The target was the arginine repressor from Actinomycetota, a protein that regulates genes of arginine metabolism. The sequence used may represent just one domain.

Target sequence: MSAVSEAAVSRERRRARLRELVAQYAVSSQAELVDLLTDSGHAATQATVSRDLDDLAITKSRGADGRITYALPEMPALAQALRQYVVAIESSGNLAVIRTPPGTAAAVAIAIDGGDVPGVLATLQGDDTVLVVAREPATGRDVADRLEATKTGQAPASDRP

Starting sequence of the 66-residue minibinder: MITIAEFLERASRRYGVRAPLDGPLDEPARRRLPEGSPEYRRLAEAIEAAVRLGWPDIRLRYRPPQ

Predicted complex (target, then binder):
Amino acid sequence: MSAVSEAAVSRERRRARLRELVAQYAVSSQAELVDLLTDSGHAATQATVSRDLDDLAITKSRGADGRITYALPEMPALAQALRQYVVAIESSGNLAVIRTPPGTAAAVAIAIDGGDVPGVLATLQGDDTVLVVAREPATGRDVADRLEATKTGQAPASDRP
Amino acid sequence: MITIAEFLERASRRYGVRAPLDGPLDEPARRRLPEGSPEYRRLAEAIEAAVRLGWPDIRLRYRPPQ
């Protein structure tokens, strides 16, 4: 086992814990993060934490209560809406068909309109369904695949089990 | 050739549904839609799908080409 492999494993464990800490707690200083990581059994210095924050794109952000604490990077608004509200994305001919909880289809339709998704001609919204109309030469499958990739943050189909 | 607003008015009359145009009214409402175009056919198909789903209101947001 190489020293590089041991160091990489240790760094990944520390970074996973750091992500947990900023997701679960209102942490406002690097000194607090160093203390929390050290208390969790990870070797951490101010320089280590500073580099981890930079590499993970963790910054201070204003929360709903007005406090400024460390937060994970914000997703694009479209990705956030898709992850929060979309139950399923299917296709039928020239349509991508999006299922949502009742009363939330409008939020998804608005997010798609603002997200500049390639190949969208129009959206039609009901209460729990959005029909996304593909513009030629795109198909409903093309649009559905693009929306699914945006939702997961990955390329369509190749990285999914 | 008709506007998106006229297209929606025709669909509303044909299927007995309300089909309001959502979004900024001045630009999409005046956008021209050639009858028989691929866009026209795809929008008509989508309206029919919504009607088959039983939607009483079909809120449409149009994205101009660009």
């Amino acid at each position: 086992m190489s020293a590089v492999s041991e160091a990489a494993v240790s760094r990944e464990r520390r970074r996973a814990r750091l992500r947990e800490l900023v997701a679960q707690y209102a942490v406002s200083s690097q000194a607090e993060l160093v203390d929390l990581l050290t208390d969790s059994g990870h070797a951490a210095t101010q320089a280590t934490v500073s580099r981890d924050l930079d590499d993970l794109a963790i910054t201070k952000s204003r929360g709903a209560d007005g406090r400024i604490t460390y937060a994970l990077p914000e997703m694009p608004a479209l990705a956030q809406a898709l992850r929060q509200y979309v139950v399923a994305i299917e296709s039928s001919g020239n349509l991508a068909v999006i299922r949502t909880p009742p009363g939330t289809a409008a939020a998804v339709a608005i997010a798609i309109d603002g997200g500049d998704v390639p190949g969208v001609l129009a959206t039609l919204q009901g209460d729990d369904t959005v029909l996304v109309v593909a513009r030629e030469p795109a198909t409903g499958r093309d649009v559905a695949d693009r929306l699914e990739a945006t939702k997961t943050g990955q390329a369509p189909a190749s990285d999914r089990p | 050739m008709i506007t998106i607003a006229e297209f929606l008015e025709r669909a509303s009359r044909r299927y007995g549904v309300r089909a309001p145009l959502d979004g900024p009214l001045d630009e999409p409402a005046r956008r021209r839609l050639p009858e028989g175009s691929p866009e026209y056919r795809r929008l008509a198909e989508a309206i029919e799908a919504a009607v088959r789903l039983g939607w009483p209101d079909i809120r449409l947001r149009y994205r101009p080409p660009q």

The site centred on an exposed target strand running from L121 to Q125. Target residues L121, L124 and L131 offered a hydrophobic surface, bordered by N94, D113, D116, R135 and E136. The starting binder paired its backbone with that strand through residues 59 to 63 and laid its second helix across the hydrophobic surface.

All structures and effects were computed rather than measured, with each effect drawn from a comparison of how the predicted interfaces scored. Each variant was made from the best design so far, called the parent sequence.

## Variant 1: R42→Y

With R42→Y in the binder's second helix, predicted affinity fell. Arginine had hydrogen-bonded to target N94 and to the backbone of A134 and A138. Tyrosine traded these for a bond to target E136, and binder E45 also lost its bond to N94. The rigid ring probably could not reproduce arginine's spread of hydrogen-bond donors, and the edit was dropped.

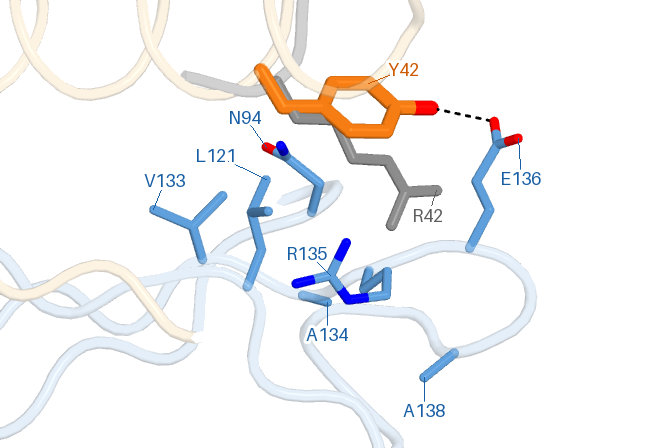
R42→Y is shown with the old side chain in gray, the new one in orange and target residues, including N94, A134, E136 and A138, in blue. In every panel, a dashed line is a polar contact in that particular model; the discussion ignores those that don't recur across predictions.

## Variant 2: R59→P

The edit R59→P, just before the binder's strand, scored above the parent sequence and was carried forward. Both residues touched target Q125 and shared a backbone hydrogen bond with it, so these contacts did not explain the gain. Proline may have held the loop in a shape suited to strand pairing.

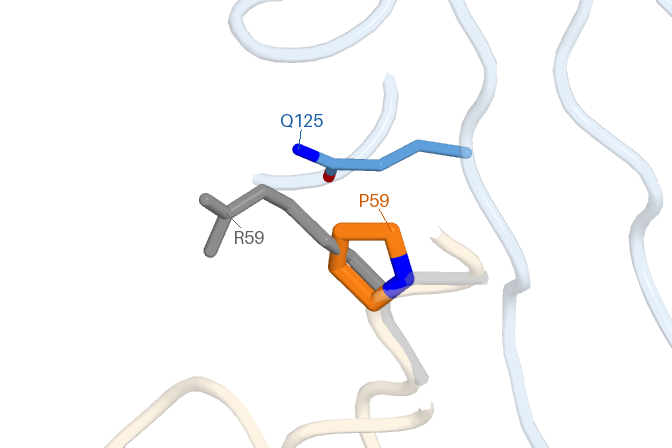
R59→P appears beside target Q125.

## Variant 3: R41→L/P59→S

The pair R41→L/P59→S was predicted to bind worse and was discarded. Binder position 41 lost a marginal contact with target E136. Serine kept the backbone bond to target Q125 and added another hydrogen bond to it, but binder R61 lost a salt bridge to target D113. A looser loop could have outweighed the added bond, though neither edit was tested alone.

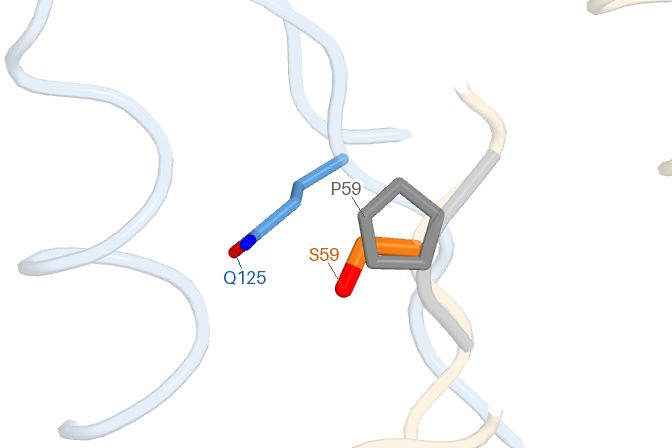
P59→S is shown next to target Q125.

## Variant 4: E39→D/R61→K

Combining E39→D/R61→K was expected to reduce affinity, so the parent sequence stayed. On the binder's helix, aspartate preserved the contact with target L121 and the salt bridge to R135. On its strand, lysine kept the backbone bond to target T123 and reached A109, but lacked arginine's salt bridge to D113. Conserving charge did not conserve that interaction, a plausible source of the loss.

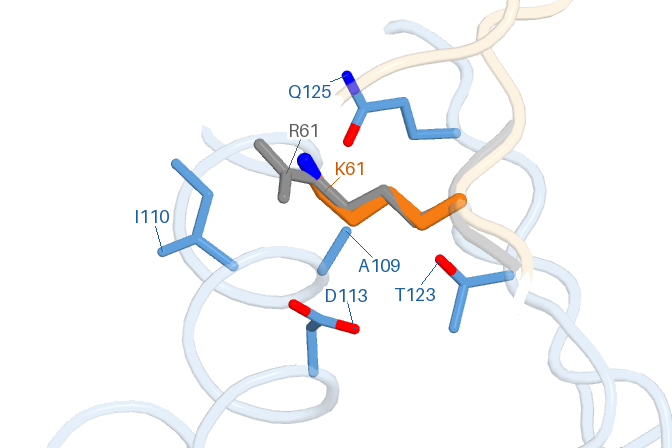
R61→K is drawn with target A109, I110, D113 and T123.

## Variant 5: R41→L/R42→F/A46→T/A49→G

The helix edits R41→L/R42→F/A46→T/A49→G scored far below the parent sequence and were dropped. The binder could not be placed reliably, leaving only the old contacts as a guide. Phenylalanine could not supply R42's hydrogen bonds, threonine may have crowded target L124, and glycine may have destabilized the helix. Their separate effects remained unknown.

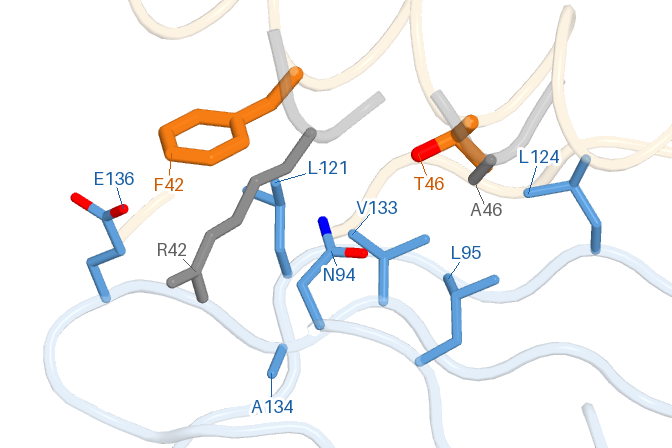
R42→F/A46→T appears among target N94, L124, V133 and E136.

## Variant 6: D22→E/L60→M

Predicted affinity rose with D22→E/L60→M, which became the parent sequence. Binder loop position 22 gave up a faint contact with target Q125. On the strand, methionine lay against target A122 and L124 as leucine had, while binder I47 gained contact with L124. The flexible methionine may have let this hydrophobic cluster settle, but the gain belonged to the pair.

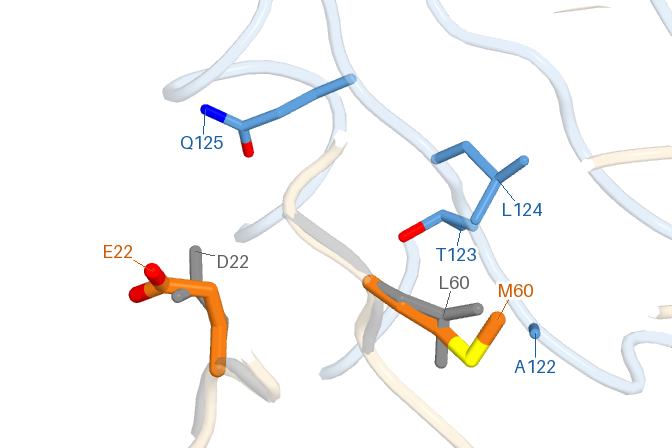
D22→E/L60→M is shown with target A122, T123, L124 and Q125.

## Variant 7: A50→K/L53→Q/R63→F/Q66→G

The variant A50→K/L53→Q/R63→F/Q66→G was expected to be a much weaker binder and was set aside. No dependable binding arrangement emerged. Binder A50 and L53 had faced the hydrophobic surface around target L131, likely a poor home for lysine and glutamine. The other edits removed side chains that had bonded to target D116 and, for R63, the backbone of D113. Either change in chemistry could have hurt.

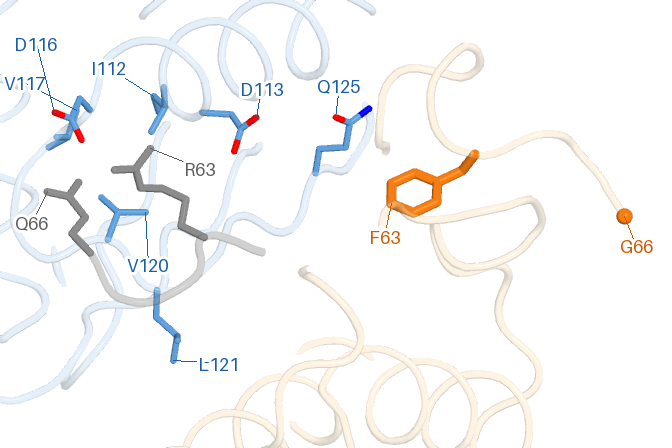
R63→F/Q66→G is overlaid on the parent's pose near target D113, D116, V120 and L121.

## Variant 8: L53→F/W55→M

After L53→F/W55→M, predicted affinity fell sharply, and neither edit was kept. Phenylalanine retained leucine's contact with target L131. Tryptophan had spanned target L124, Q125, G126, T129 and L131, whereas methionine reached only Q125 and L131. Binder A46, I47 and I58 also lost contact with L124, suggesting that the broad ring had helped seat its neighbours.

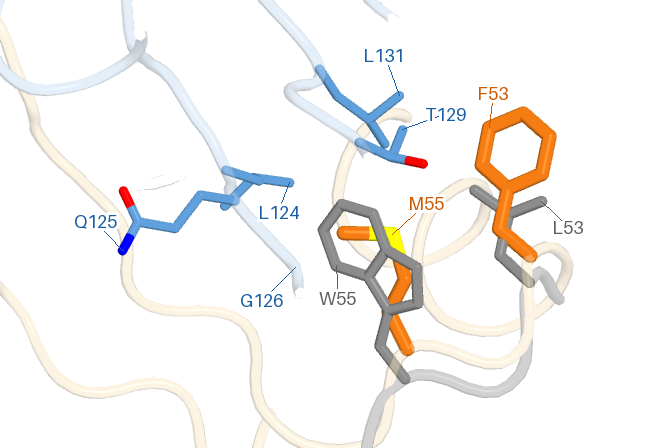
L53→F/W55→M is drawn against target L124, Q125, G126, T129 and L131.

## Variant 9: A50→E

On its own, A50→E was predicted to bind far worse and was rejected. The binder's alanine had only grazed target L124 and L131, and the variant gave no trustworthy complex. A larger, charged side chain probably could not fit beside those leucines without clashing or shedding water. Even a lightly contacting position can be tightly constrained.

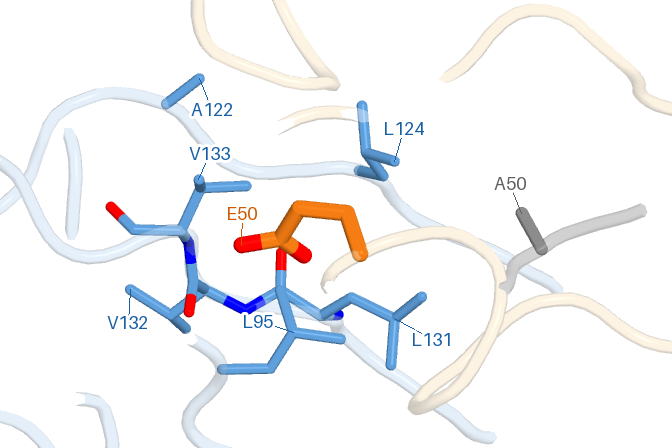
A50→E is superimposed on the parent's pose beside target L95, L124, L131 and V133.

## Variant 10: R42→T/L53→A

Together, R42→T/L53→A scored far below the parent sequence, which was retained. Threonine touched target N94, L121 and V133 but made none of arginine's hydrogen bonds, and alanine fell short of target L131. Binder P38, E45 and I47 lost interactions too. Shortening both side chains seemed to loosen the helix along its length.

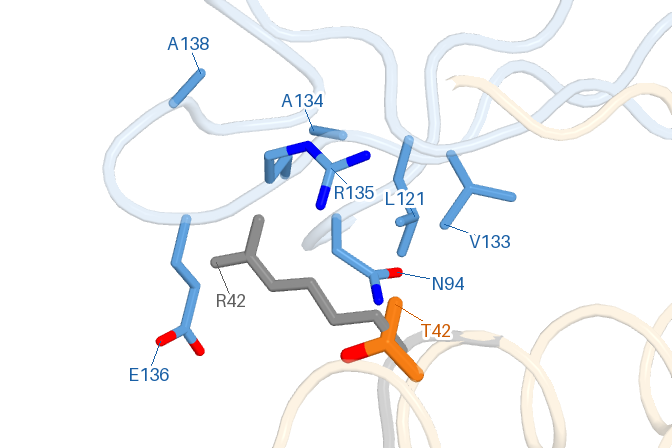
R42→T appears with target N94, L121, V133, A134 and E136.

## Variant 11: I4→L/A19→I/R31→V/P64→M

The set I4→L/A19→I/R31→V/P64→M was expected to enhance affinity and became the parent sequence. Binder positions 4, 19 and 31 had no consistent target contact before or after, and position 64 still just brushed target R135. Binder R63 gained hydrogen bonds to the backbone of target I112 and V117 but lost its salt bridge to D116, while binder I47 and L53 lost hydrophobic contacts. This mixed picture offered no clear explanation, though an indirect effect on the fold was possible.

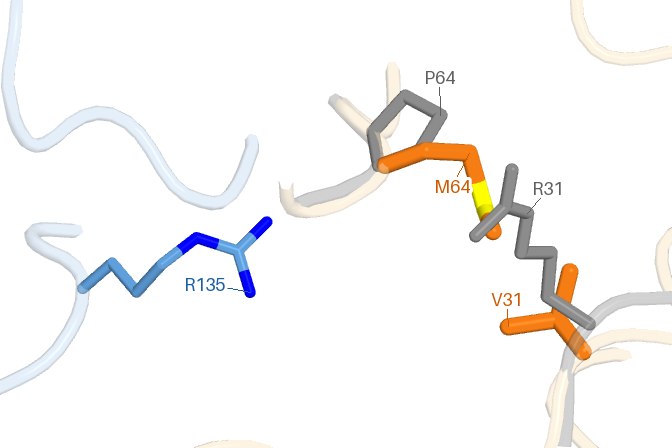
R31→V/P64→M is shown with target R135.

## Variant 12: E22→R/E39→D

With E22→R/E39→D, predicted affinity was essentially unchanged, and the parent sequence stood. Binder position 22 lost a glancing contact with target Q125, while aspartate again kept the salt bridge to target R135. This tolerance hinted that R61→K had been the costlier edit in variant 4, although the backgrounds differed.

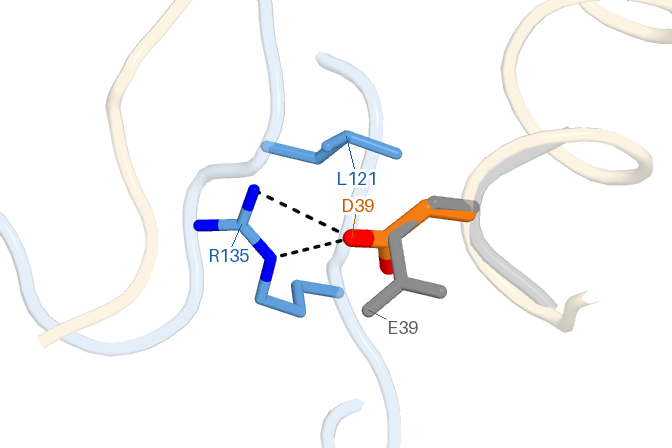
E39→D sits beside target L121 and R135.

## Variant 13: A50→G

The edit A50→G scored about level with the parent sequence and was not adopted. Glycine stayed in light contact with target L131 but no longer reached L124, and binder R61 regained its salt bridge to target D113. Alongside A50→E, this suggested that being small and uncharged mattered more here than alanine's own contacts.

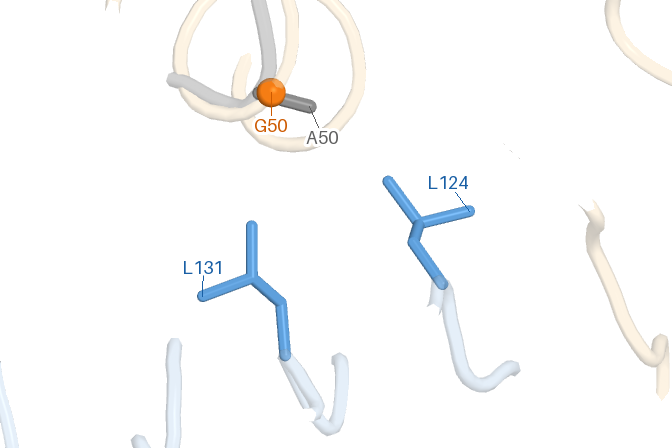
A50→G is drawn near target L124 and L131.

## Variant 14: E22→R/I58→V

The variant E22→R/I58→V was predicted to bind about as well as the parent sequence, which stayed in place. Binder position 22 remained at the fringe of target Q125. Valine rested on target L124 as isoleucine had, so a slightly smaller branched side chain appeared sufficient.

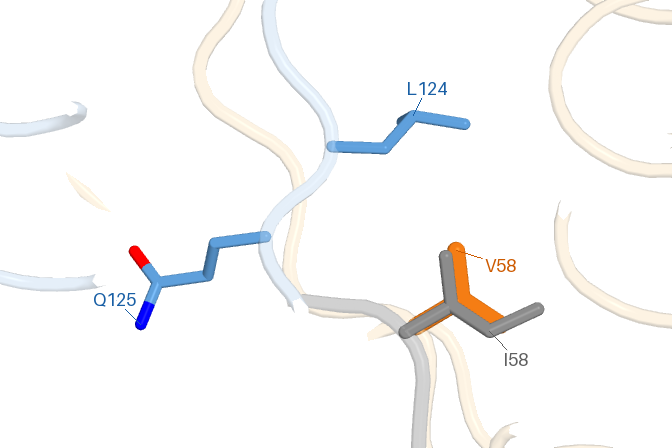
I58→V is shown against target L124 and Q125.

## Variant 15: W55→T/R63→Y

Predicted affinity fell steeply with W55→T/R63→Y, and the pair was discarded. The binder shifted, and neither new residue held a lasting target contact. Gone were W55's coverage of the surface around target L124 and L131, and R63's hydrogen bonds to target I112, V117, L121 and R135. The edits probably released both ends of the paired segment, though their shares could not be separated.

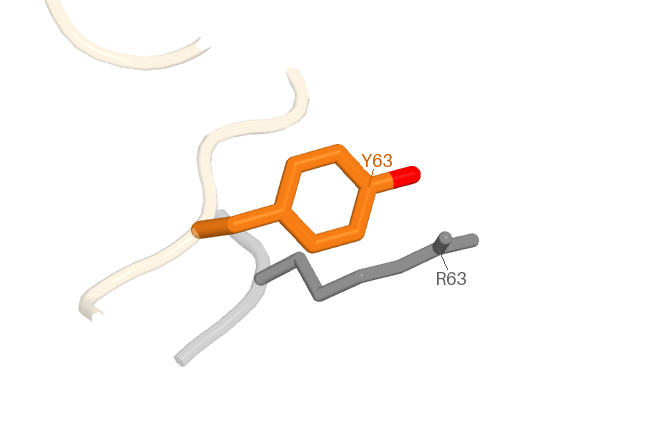
R63→Y is shown with the old binder laid onto the new pose and no target residue near enough to draw.

## Variant 16: P28→L/M64→P

Introducing P28→L/M64→P left predicted affinity about the same, so neither edit was carried forward. Binder position 28 stayed off the interface, and the restored proline skimmed target R135 as methionine had. Binder R63 recovered its salt bridge to target D116 and lost its bond to I112. Methionine therefore seemed unlikely to explain variant 11's gain by itself.

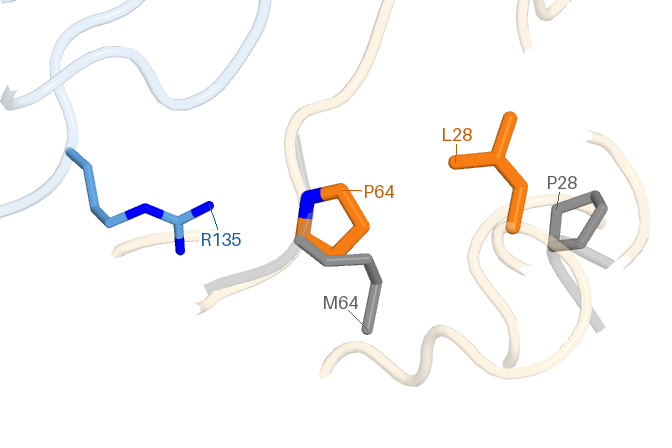
P28→L/M64→P appears with target R135.

## Variant 17: A49→Y

The helix edit A49→Y scored on a par with the parent sequence and was not kept. Tyrosine settled against target L95 and L131, which alanine had scarcely reached. Binder R61 gained a salt bridge to target D113, while R63 lost its bond to target V117. There was apparently room for a ring, but filling it brought no predicted benefit.

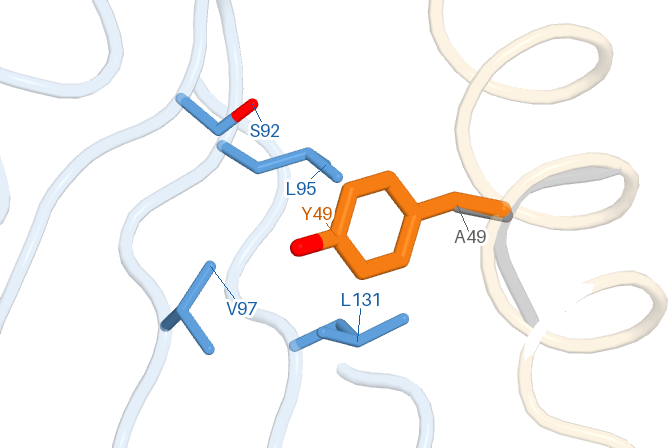
A49→Y is drawn among target S92, L95, V97 and L131.

## The final design and its lessons

The best design was variant 11, which carried I4→L/A19→I/D22→E/R31→V/R59→P/L60→M/P64→M and was predicted to bind far better than the start.

Final sequence: MITLAEFLERASRRYGVRIPLEGPLDEPARVRLPEGSPEYRRLAEAIEAAVRLGWPDIPMRYRMPQ

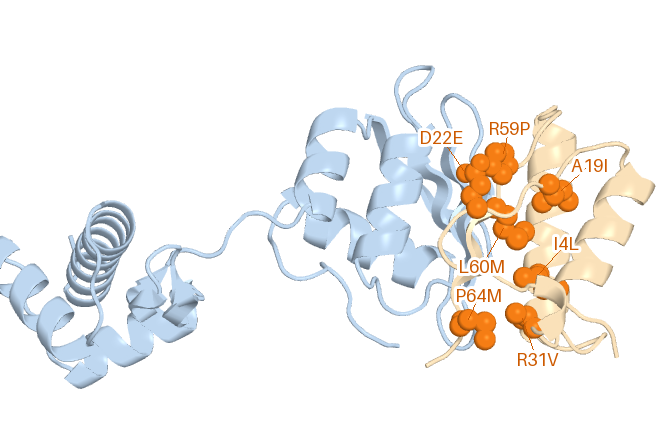
The final complex has the target in pale blue and the binder in pale orange, with side chains that differ from the start as orange spheres.

The predictions favored a binder that paired with the target's exposed strand, using the backbone of positions 59, 61 and 63 to bond with target Q125, T123 and L121. Proline was preferred at 59 and was the only edit shown to help alone. Arginine appeared best at binder positions 42, 61 and 63, where it could reach backbone oxygens and polar or acidic side chains. That evidence was direct for 42 and came from combined edits for the others. Either acidic residue at binder position 39 could pair with target R135.

Over target L121, L124 and L131, the favored designs kept hydrophobic side chains: leucine at 43, alanine at 46, tryptophan at 55, isoleucine or valine at 58, methionine at 60 and tyrosine at 62. Position 50 suited alanine or glycine, while neighbouring 49 tolerated a ring. The predictions argued against a large charged residue at 50, against giving up R42's hydrogen bonds, and against combinations that replaced W55 or R63.